# Mutating a nanobody against a CopG family regulator

The target is a CopG family transcriptional regulator from Thioclava.

Target sequence: MSVTVTHKRDSVLMRRILEIGEDQIPAQIIAMRREKTLSKLMAEINASVLSDSTEERARAQAALDRLGFL

Starting nanobody, numbered sequentially along the chain: QVQLQESGGGLVQPGGSLRLSCAASGDISSISSVGWYRQAPGHQRELVAVKFRRGLEYYTESVKGRFTISRDNARKMVYLQMNSLKPEDTAVYYCNALSLYRRGGLLGIDDYWGQGTQVTVSS

This is the structural model for those sequences.
């Protein structure tokens, strides 16, 4: 029952990066480039970097770490 | 900033080989991926091959087993070895480099493209 200030849609791409296997990250980046959503992923991560929530900042760092496997 | 310049295109008979080169004007060792795209007249530009910094490679199905992407970070070069060429490989080939970087604690993206080199496979 919690519809906070954050919509699910605002973090959809970052959540995808956190949930798939590390071996699938390159294929996902290729798909996001084709679909022109890579910049939206960057925006989602940056919003989480700037969050007041320690949990959101930790999720952002985890996403950055997974992208670093590229 | 990275600038990319392709070379090595030309006219070749079916079954022949070409090696495309892409010279970079900056350090590419931290670049997230390098790749080759191609575009035939009247068609959308399509991915041919991409190589990620940690070594994973992807090839579009029609070139698998025939094309090989490589990078030489010390020489700032990206290559595409193209073997067993077919008329359907005829296109302008573009070198690409993608950089995911951090500035001021935030993530940014730079997408660098070369000017293209023509490959023509004449039956």
């Amino acid at each position: 029952m919690s519809v906070t200030v954050t919509h699910k849609r605002d973090s959809v791409l970052m959540r995808r990066i956190l949930e798939i296997g590390e071996d699938q990250i390159p294929a996902q980046i290729i798909a996001m480039r084709r679909e022109k959503t890579l910049s939206k992923l960057m925006a989602e991560i940056n919003a989480s970097v700037l969050s007041d929530s320690t949990e959101e900042r930790a999720r952002a760092q985890a996403a950055l770490d997974r992208l670093g496997f590229l | 900033q990275v600038q990319l310049q392709e070379s090595g295109g030309g006219l070749v008979q079916p079954g022949g080989s070409l090696r495309l080169s892409c010279a970079a004007s900056g350090d590419i060792s931290s670049i997230s991926s390098v790749g080759w795209y191609r575009q035939a007249p009247g068609h959308q530009r399509e991915l041919v091959a991409v190589k990620f910094r940690r070594g994973l490679e992807y090839y579009t199905e029609s070139v698998k087993g025939r094309f090989t992407i490589s990078r030489d970070n010390a020489r700032k070069m990206v290559y595409l070895q193209m073997n067993s060429l077919k008329p359907e490989d005829t296109a302008v080939y573009y070198c690409n480099a993608l950089s995911l970087y951090r500035r001021g604690g935030l993530l940014g993206i730079d997408d660098y493209w070369g000017q293209g080199t023509q490959v023509t496979v004449s039956s």

All structures and changes in binding described here are computed predictions, not measurements.

## Trial 1: Arg102→Leu

Arg102→Leu, in the nanobody's CDR3, ranks higher than the starting design. Both side chains rest against the target's Leu64, so the partner is unchanged. Leucine probably suits it better because it offers a compact hydrocarbon surface without bringing a charge along. This variant becomes the baseline.

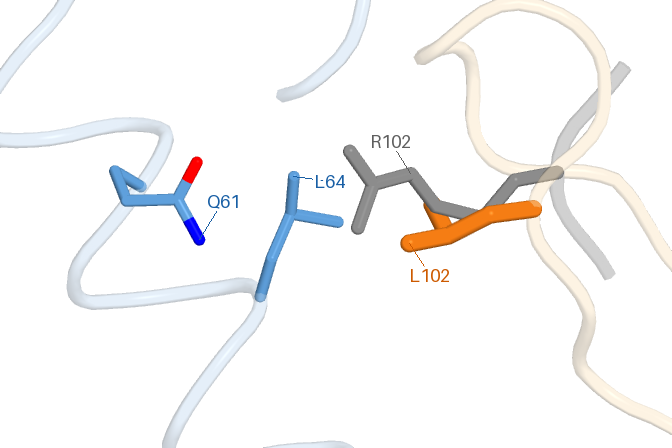
Arg102→Leu near the target's Gln61 and Leu64, with the old side chain in gray, the new one in orange and target residues in blue. In every panel, a dashed line is a polar contact in that particular model; a bond that most other predictions lack is treated as absent in the text.

## Trial 2: Leu106→Asp

With Leu106→Asp, also in CDR3, the design ranks far lower. Leucine lies across the target's Asn46, Val49 and Leu50, while the aspartate variant yields no reliable binding pose. A short, charged side chain would presumably pay to shed its water here and cover little of this largely hydrophobic patch.

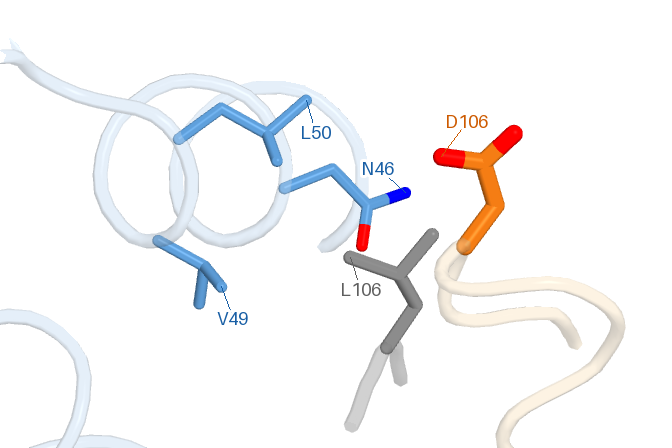
Leu106→Asp beside the target's Asn46, Val49 and Leu50.

## Trial 3: Phe52→Ile

Phe52→Ile, in CDR2, sends the design far down the ranking. The phenyl ring spans the target's Pro26, Ile30 and Leu70, and with isoleucine the complex cannot be modelled with confidence. Both residues are hydrophobic, which suggests that the ring's reach and flat shape matter too.

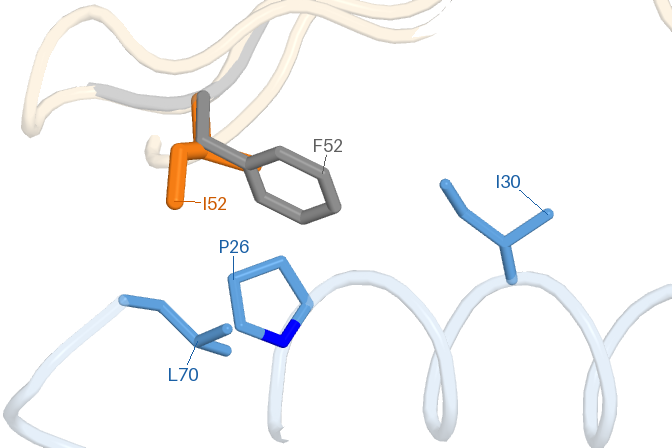
Phe52→Ile laid onto the baseline pose, with the target's Pro26, Ile30 and Leu70.

## Trial 4: Leu98→Asn

The CDR3 mutation Leu98→Asn ranks far below the baseline. Leucine leans on the target's Arg33, whose side chain has a hydrocarbon stretch beneath its charged tip. Asparagine is similar in size but polar, and may be a poor partner for that stretch. No dependable pose emerges to check this.

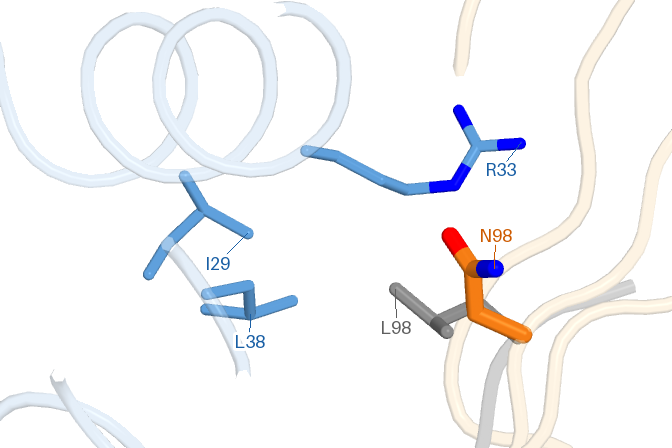
Leu98→Asn among the target's Ile29, Arg33 and Leu38.

## Trial 5: Phe52→Tyr/Arg54→Pro

Combining Phe52→Tyr/Arg54→Pro in CDR2 ranks far lower and leaves the binding pose uncertain. In the baseline, Arg54 lies against the target's terminal Phe69 and Leu70 and hydrogen-bonds to their backbone. Proline lacks both arginine's reach and a backbone NH, while tyrosine adds a hydroxyl to the ring beside the target's Pro26 and Ile30. Either change could be responsible.

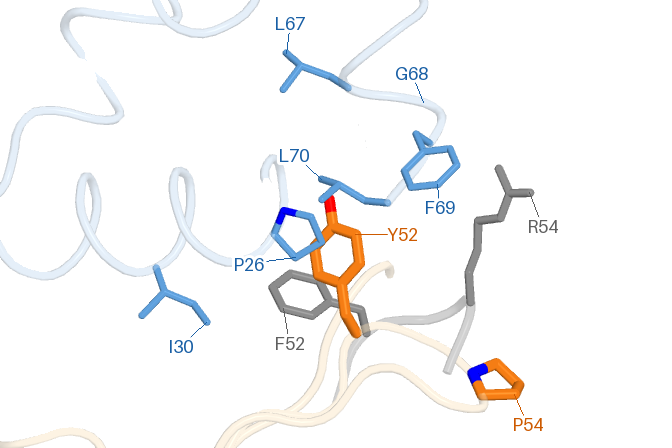
Phe52→Tyr/Arg54→Pro laid onto the baseline pose, with the target's Pro26, Ile30 and Leu67 through Leu70.

## Trial 6: Leu98→Val/Leu107→Glu

The CDR3 pair Leu98→Val/Leu107→Glu also ranks much lower, with no trustworthy model of the complex. Valine shortens the side chain facing the target's Arg33. Glutamate puts a charge where Leu107 nestles against the target's Met42 and Leu64. The charge looks the harsher change, but this trial cannot separate them.

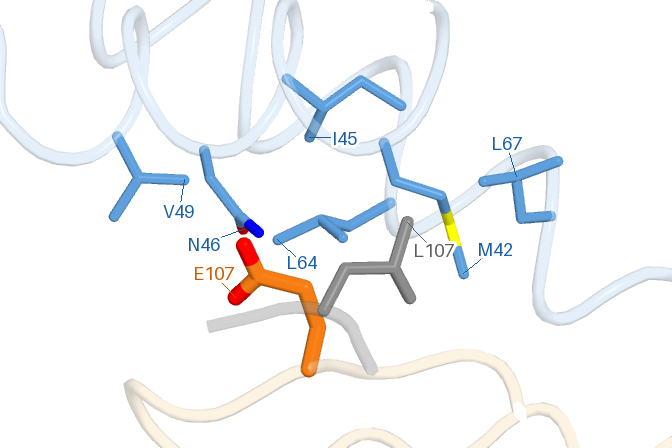
Leu107→Glu laid onto the baseline pose, with the target's Met42, Ile45, Asn46, Val49, Leu64 and Leu67.

## Trial 7: Gly108→Val

Predicted affinity is higher with Gly108→Val in CDR3. Like the glycine, valine only grazes the target's Met42. The gains appear elsewhere in the loop, where Leu98 now meets the target's Leu38 and Leu100 meets its Leu67. Replacing a flexible glycine may steady the loop in a shape that seats these leucines. The baseline now carries Leu102 and Val108.

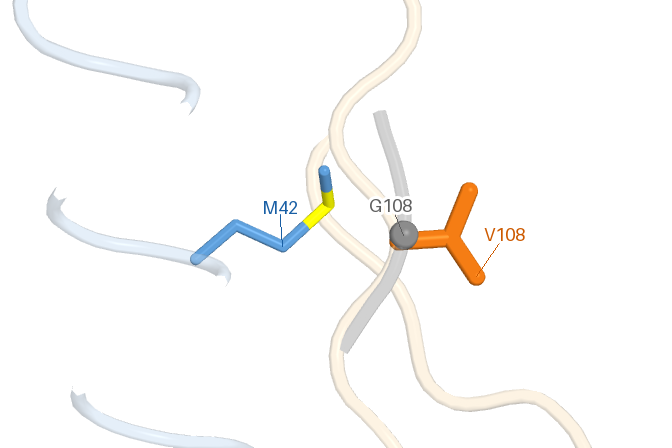
Gly108→Val next to the target's Met42.

## Trial 8: Leu107→Phe

The modelled interface deteriorates sharply with Leu107→Phe. Leucine fits among the target's Met42, Ile45 and Leu64. Phenylalanine keeps Leu64 and the backbone hydrogen bond to the target's Asn46, but trades Met42 and Ile45 for Val49. The nanobody's Leu106 loses Val49, and its Leu100 loses Leu67. The ring seems too bulky to fit without displacing its neighbors.

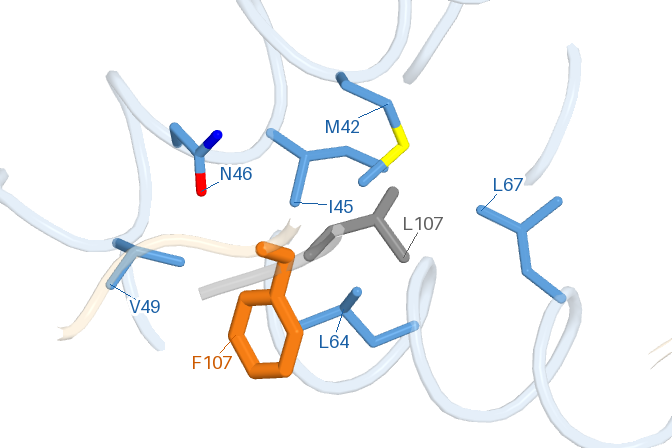
Leu107→Phe among the target's Met42, Ile45, Asn46, Val49, Leu64 and Leu67.

## Trial 9: Gly105→Tyr

Gly105→Tyr, in CDR3, is predicted to destabilize the complex considerably. Glycine skims the target's Val49, and tyrosine, for all its size, only brushes Val49 and Asn46. Meanwhile the nanobody's Leu98, Leu100 and Leu106 lose their hold on the target's Leu38, Leu67 and Val49, respectively. The loop may need glycine's backbone freedom or small size here.

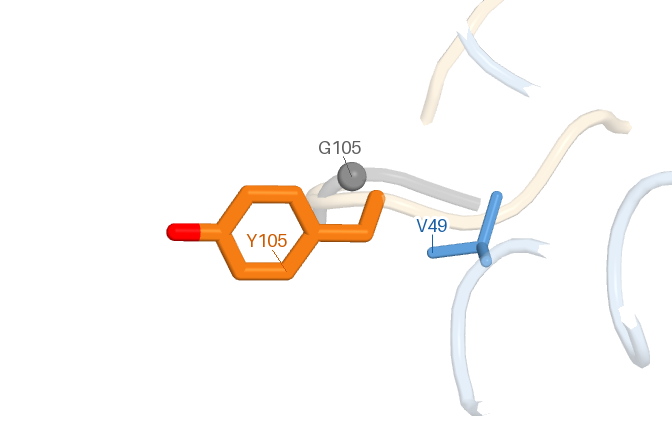
Gly105→Tyr near the target's Val49.

## Trial 10: Phe52→Tyr

On its own, Phe52→Tyr ranks lower. Tyrosine stays against the target's Pro26, hydrogen-bonds to its backbone and touches Leu70, but gives up Ile30. The nanobody's Val50 also loses Ile30, and its Leu98 loses Leu38. The new hydrogen bond apparently does not repay the lost hydrophobic contact.

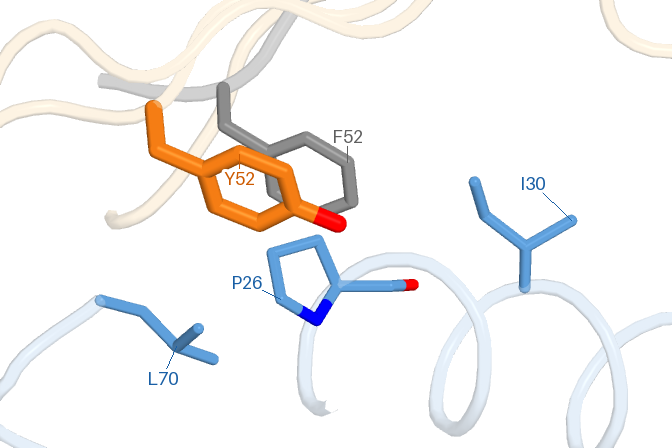
Phe52→Tyr with the target's Pro26, Ile30 and Leu70.

## Trial 11: Asn96→Ser/Leu106→Met

Asn96→Ser/Leu106→Met, both in CDR3, leaves the ranking essentially unchanged. Methionine covers the target's Asn46, Val49 and Leu50 as leucine does, and serine keeps asparagine's hydrogen bond to the target's Arg33. That arginine gains a bond to the nanobody's Ala97 backbone and loses one to framework Tyr37. These look like even exchanges, and neither mutation is carried forward from this trial.

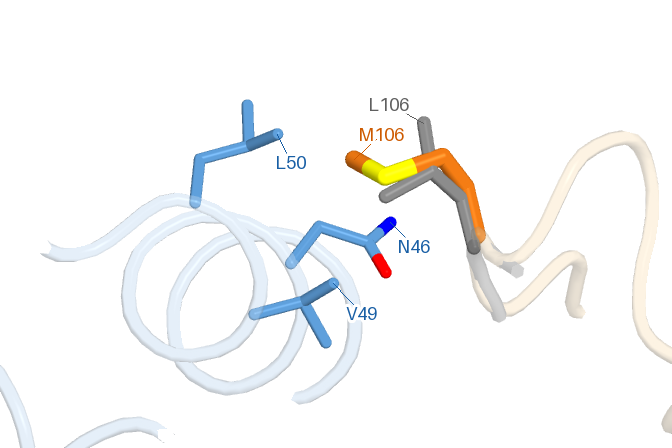
Leu106→Met against the target's Asn46, Val49 and Leu50.

## Trial 12: Phe52→Arg

Predicted affinity is much lower with Phe52→Arg. Arginine abandons the target's Pro26 and Ile30 to hydrogen-bond with the backbone of its Arg66, and the nanobody shifts position. Its Val50 and Tyr58 come off Ile30, and Leu56 comes off Pro26. Replacement contacts form, including Tyr37 with the target's Ile30 and Arg53 with its Phe69 backbone, but they seem a poor substitute for the arrangement around the ring.

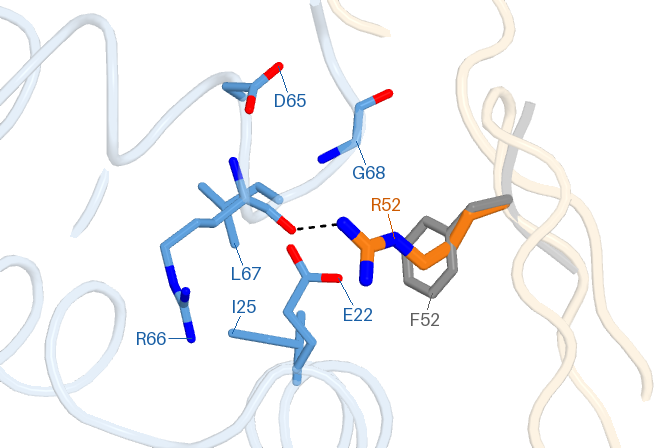
Phe52→Arg with the baseline nanobody laid onto the new pose, near the target's Glu22, Ile25 and Asp65 through Gly68.

## Trial 13: Phe52→Ser

Phe52→Ser ranks far lower as well. Serine makes no consistent contact with the target, vacating the ring's place on Pro26 and Ile30. Together with isoleucine, tyrosine and arginine, it suggests that this position needs a broad side chain that is also wholly nonpolar.

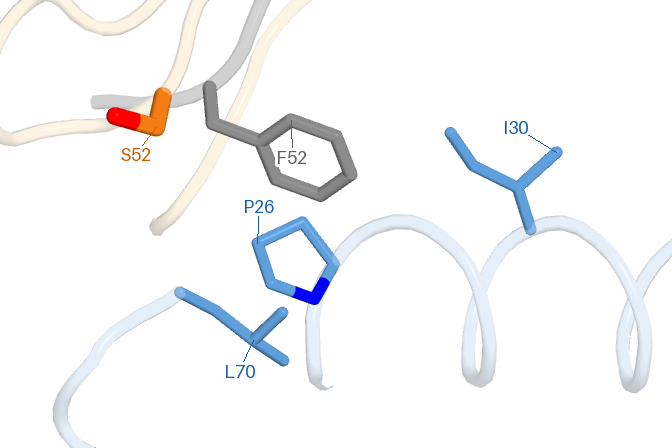
Phe52→Ser facing the target's Pro26, Ile30 and Leu70.

## Trial 14: Leu98→Val

The modelled interface deteriorates with Leu98→Val alone. Leucine reaches the target's Leu38, whereas valine makes only glancing contact with its Arg33. The nanobody also loses Tyr37's hydrogen bond to Arg33 and Leu107's contact with Ile45. Valine likely lacks the necessary length, just as asparagine lacked the hydrophobicity.

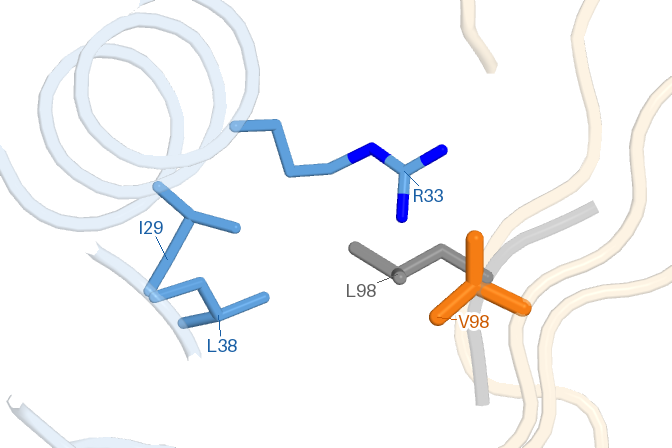
Leu98→Val among the target's Ile29, Arg33 and Leu38.

## Trial 15: Gly104→Phe/Val108→Ser

With Gly104→Phe/Val108→Ser in CDR3, predicted affinity is about the same. Neither glycine nor phenylalanine at 104 engages the target steadily, and serine at 108 grazes the target's Met42 as valine does. Perhaps position 108 simply benefits from not being glycine, though the two mutations could be offsetting each other. The baseline stays.

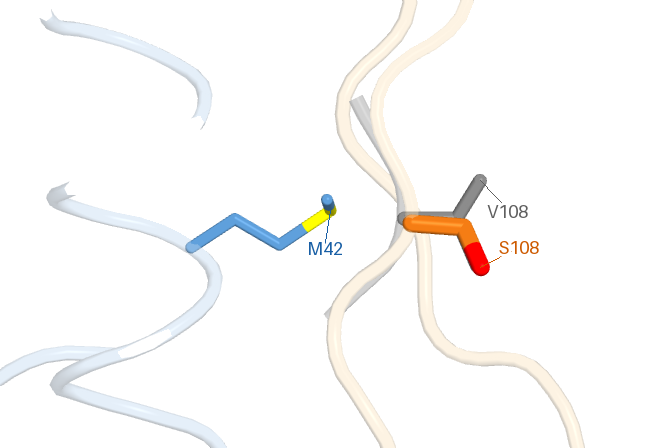
Val108→Ser next to the target's Met42.

## Trial 16: Leu102→Tyr

Leu102→Tyr drops the design far below the baseline. Tyrosine still rests on the target's Leu64, so the contacts do not explain the fall. Since leucine also outranks arginine here, the site may prefer a modest aliphatic side chain to a larger one with a polar tip.

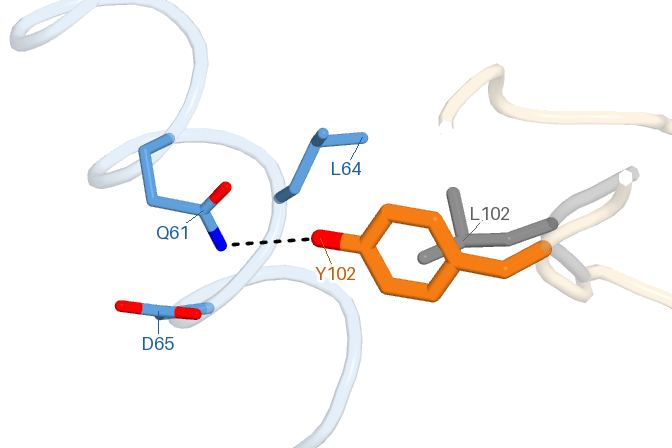
Leu102→Tyr near the target's Gln61, Leu64 and Asp65.

## Trial 17: Leu107→Ser

Leu107→Ser is predicted to destabilize the complex. Serine keeps the backbone hydrogen bond to the target's Asn46 and adds side-chain bonds to Asn46 and the Met42 backbone. However, leucine's snug fit against Met42, Ile45 and Leu64 is gone, and the nanobody's Leu100 moves from Leu67 to Met42. The penalty is smaller than with phenylalanine, perhaps because the polar bonds partly compensate.

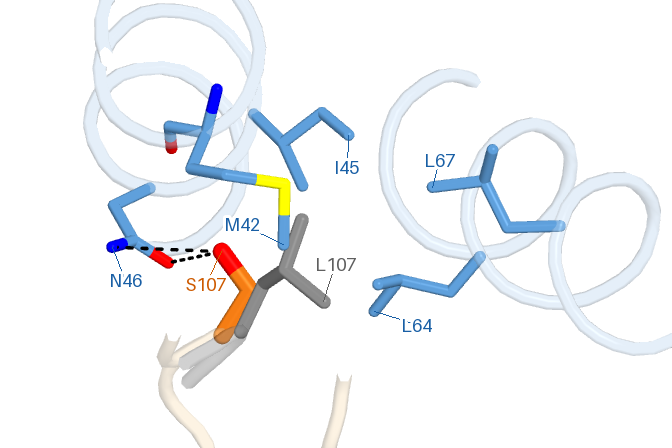
Leu107→Ser among the target's Met42, Ile45, Asn46, Leu64 and Leu67.

## Trial 18: Leu98→Asn/Leu107→Gly

Leu98→Asn/Leu107→Gly ranks far lower, and no convincing pose is found. The pair removes the leucine on the target's Leu38 and the one among its Met42, Ile45 and Leu64. Asn98 already fared this badly alone on an earlier baseline, so glycine's share is unknown.

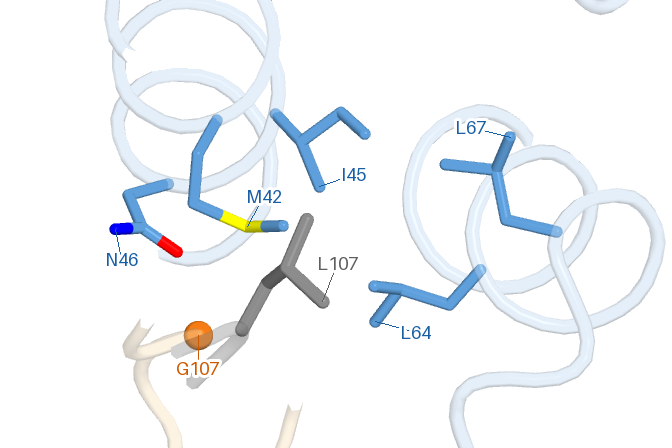
Leu107→Gly with the target's Met42, Ile45, Asn46, Leu64 and Leu67.

## Trial 19: Leu56→Asn/Asn96→Ser

The modelled interface improves with Leu56→Asn/Asn96→Ser. In CDR2, asparagine touches the target's Pro26 more lightly than leucine does. In CDR3, serine keeps the hydrogen bond to the target's Arg33, which again swaps the nanobody's Tyr37 for its Ala97 backbone. That swap also accompanied Ser96 in trial 11, without a net gain. The contacts give no clear reason for the improvement, and neither mutation is tested alone. Both join the baseline.

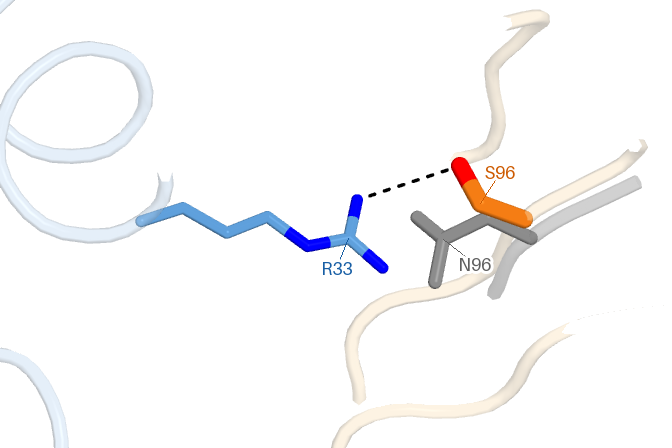
Asn96→Ser beside the target's Arg33.

## The resulting design

The best design carries Leu56→Asn/Asn96→Ser/Arg102→Leu/Gly108→Val. It ranks far above the starting nanobody, and its interface is predicted with confidence.

Final sequence: QVQLQESGGGLVQPGGSLRLSCAASGDISSISSVGWYRQAPGHQRELVAVKFRRGNEYYTESVKGRFTISRDNARKMVYLQMNSLKPEDTAVYYCSALSLYLRGGLLVIDDYWGQGTQVTVSS

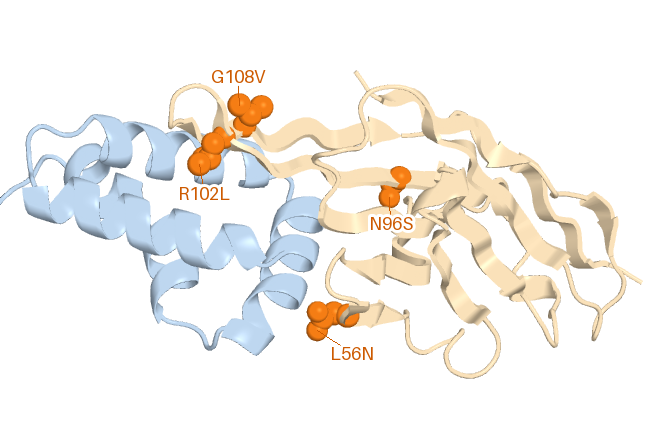
The final complex, with the target in pale blue, the nanobody in pale orange and side chains that differ from the start as orange spheres.

## What this target wants from a binder

The predictions favor closely fitted hydrophobic side chains over a mostly helical surface. In CDR2, that means phenylalanine at 52 on the target's Pro26, Ile30 and Leu70, flanked by Val50 and Tyr58. Nearby, Arg54 holds the target's Phe69, while position 56 can be polar.

In CDR3, the models favor leucines: 98 on the target's Leu38, 102 on Leu64, 106 on Asn46, Val49 and Leu50, and 107 among Met42, Ile45 and Leu64, with its backbone bonded to Asn46. Methionine appears acceptable at 106. The nanobody's Leu100 and Ile109, never varied, extend this surface. Glycine is preferred to tyrosine at 105, and valine to glycine at 108, probably for the loop's shape.

The main polar anchor is the target's Arg33. It takes hydrogen bonds from the nanobody's Ser96 and Ala97 backbone, forms a salt bridge with Asp111 and lies against framework Trp113.

The predictions disfavor charge on the hydrophobic patches, shorter or polar replacements at 52, 98 and 107, and aromatic rings at 102 and 107. At both 52 and 107, new hydrogen bonds fail to make up for a lost hydrophobic fit.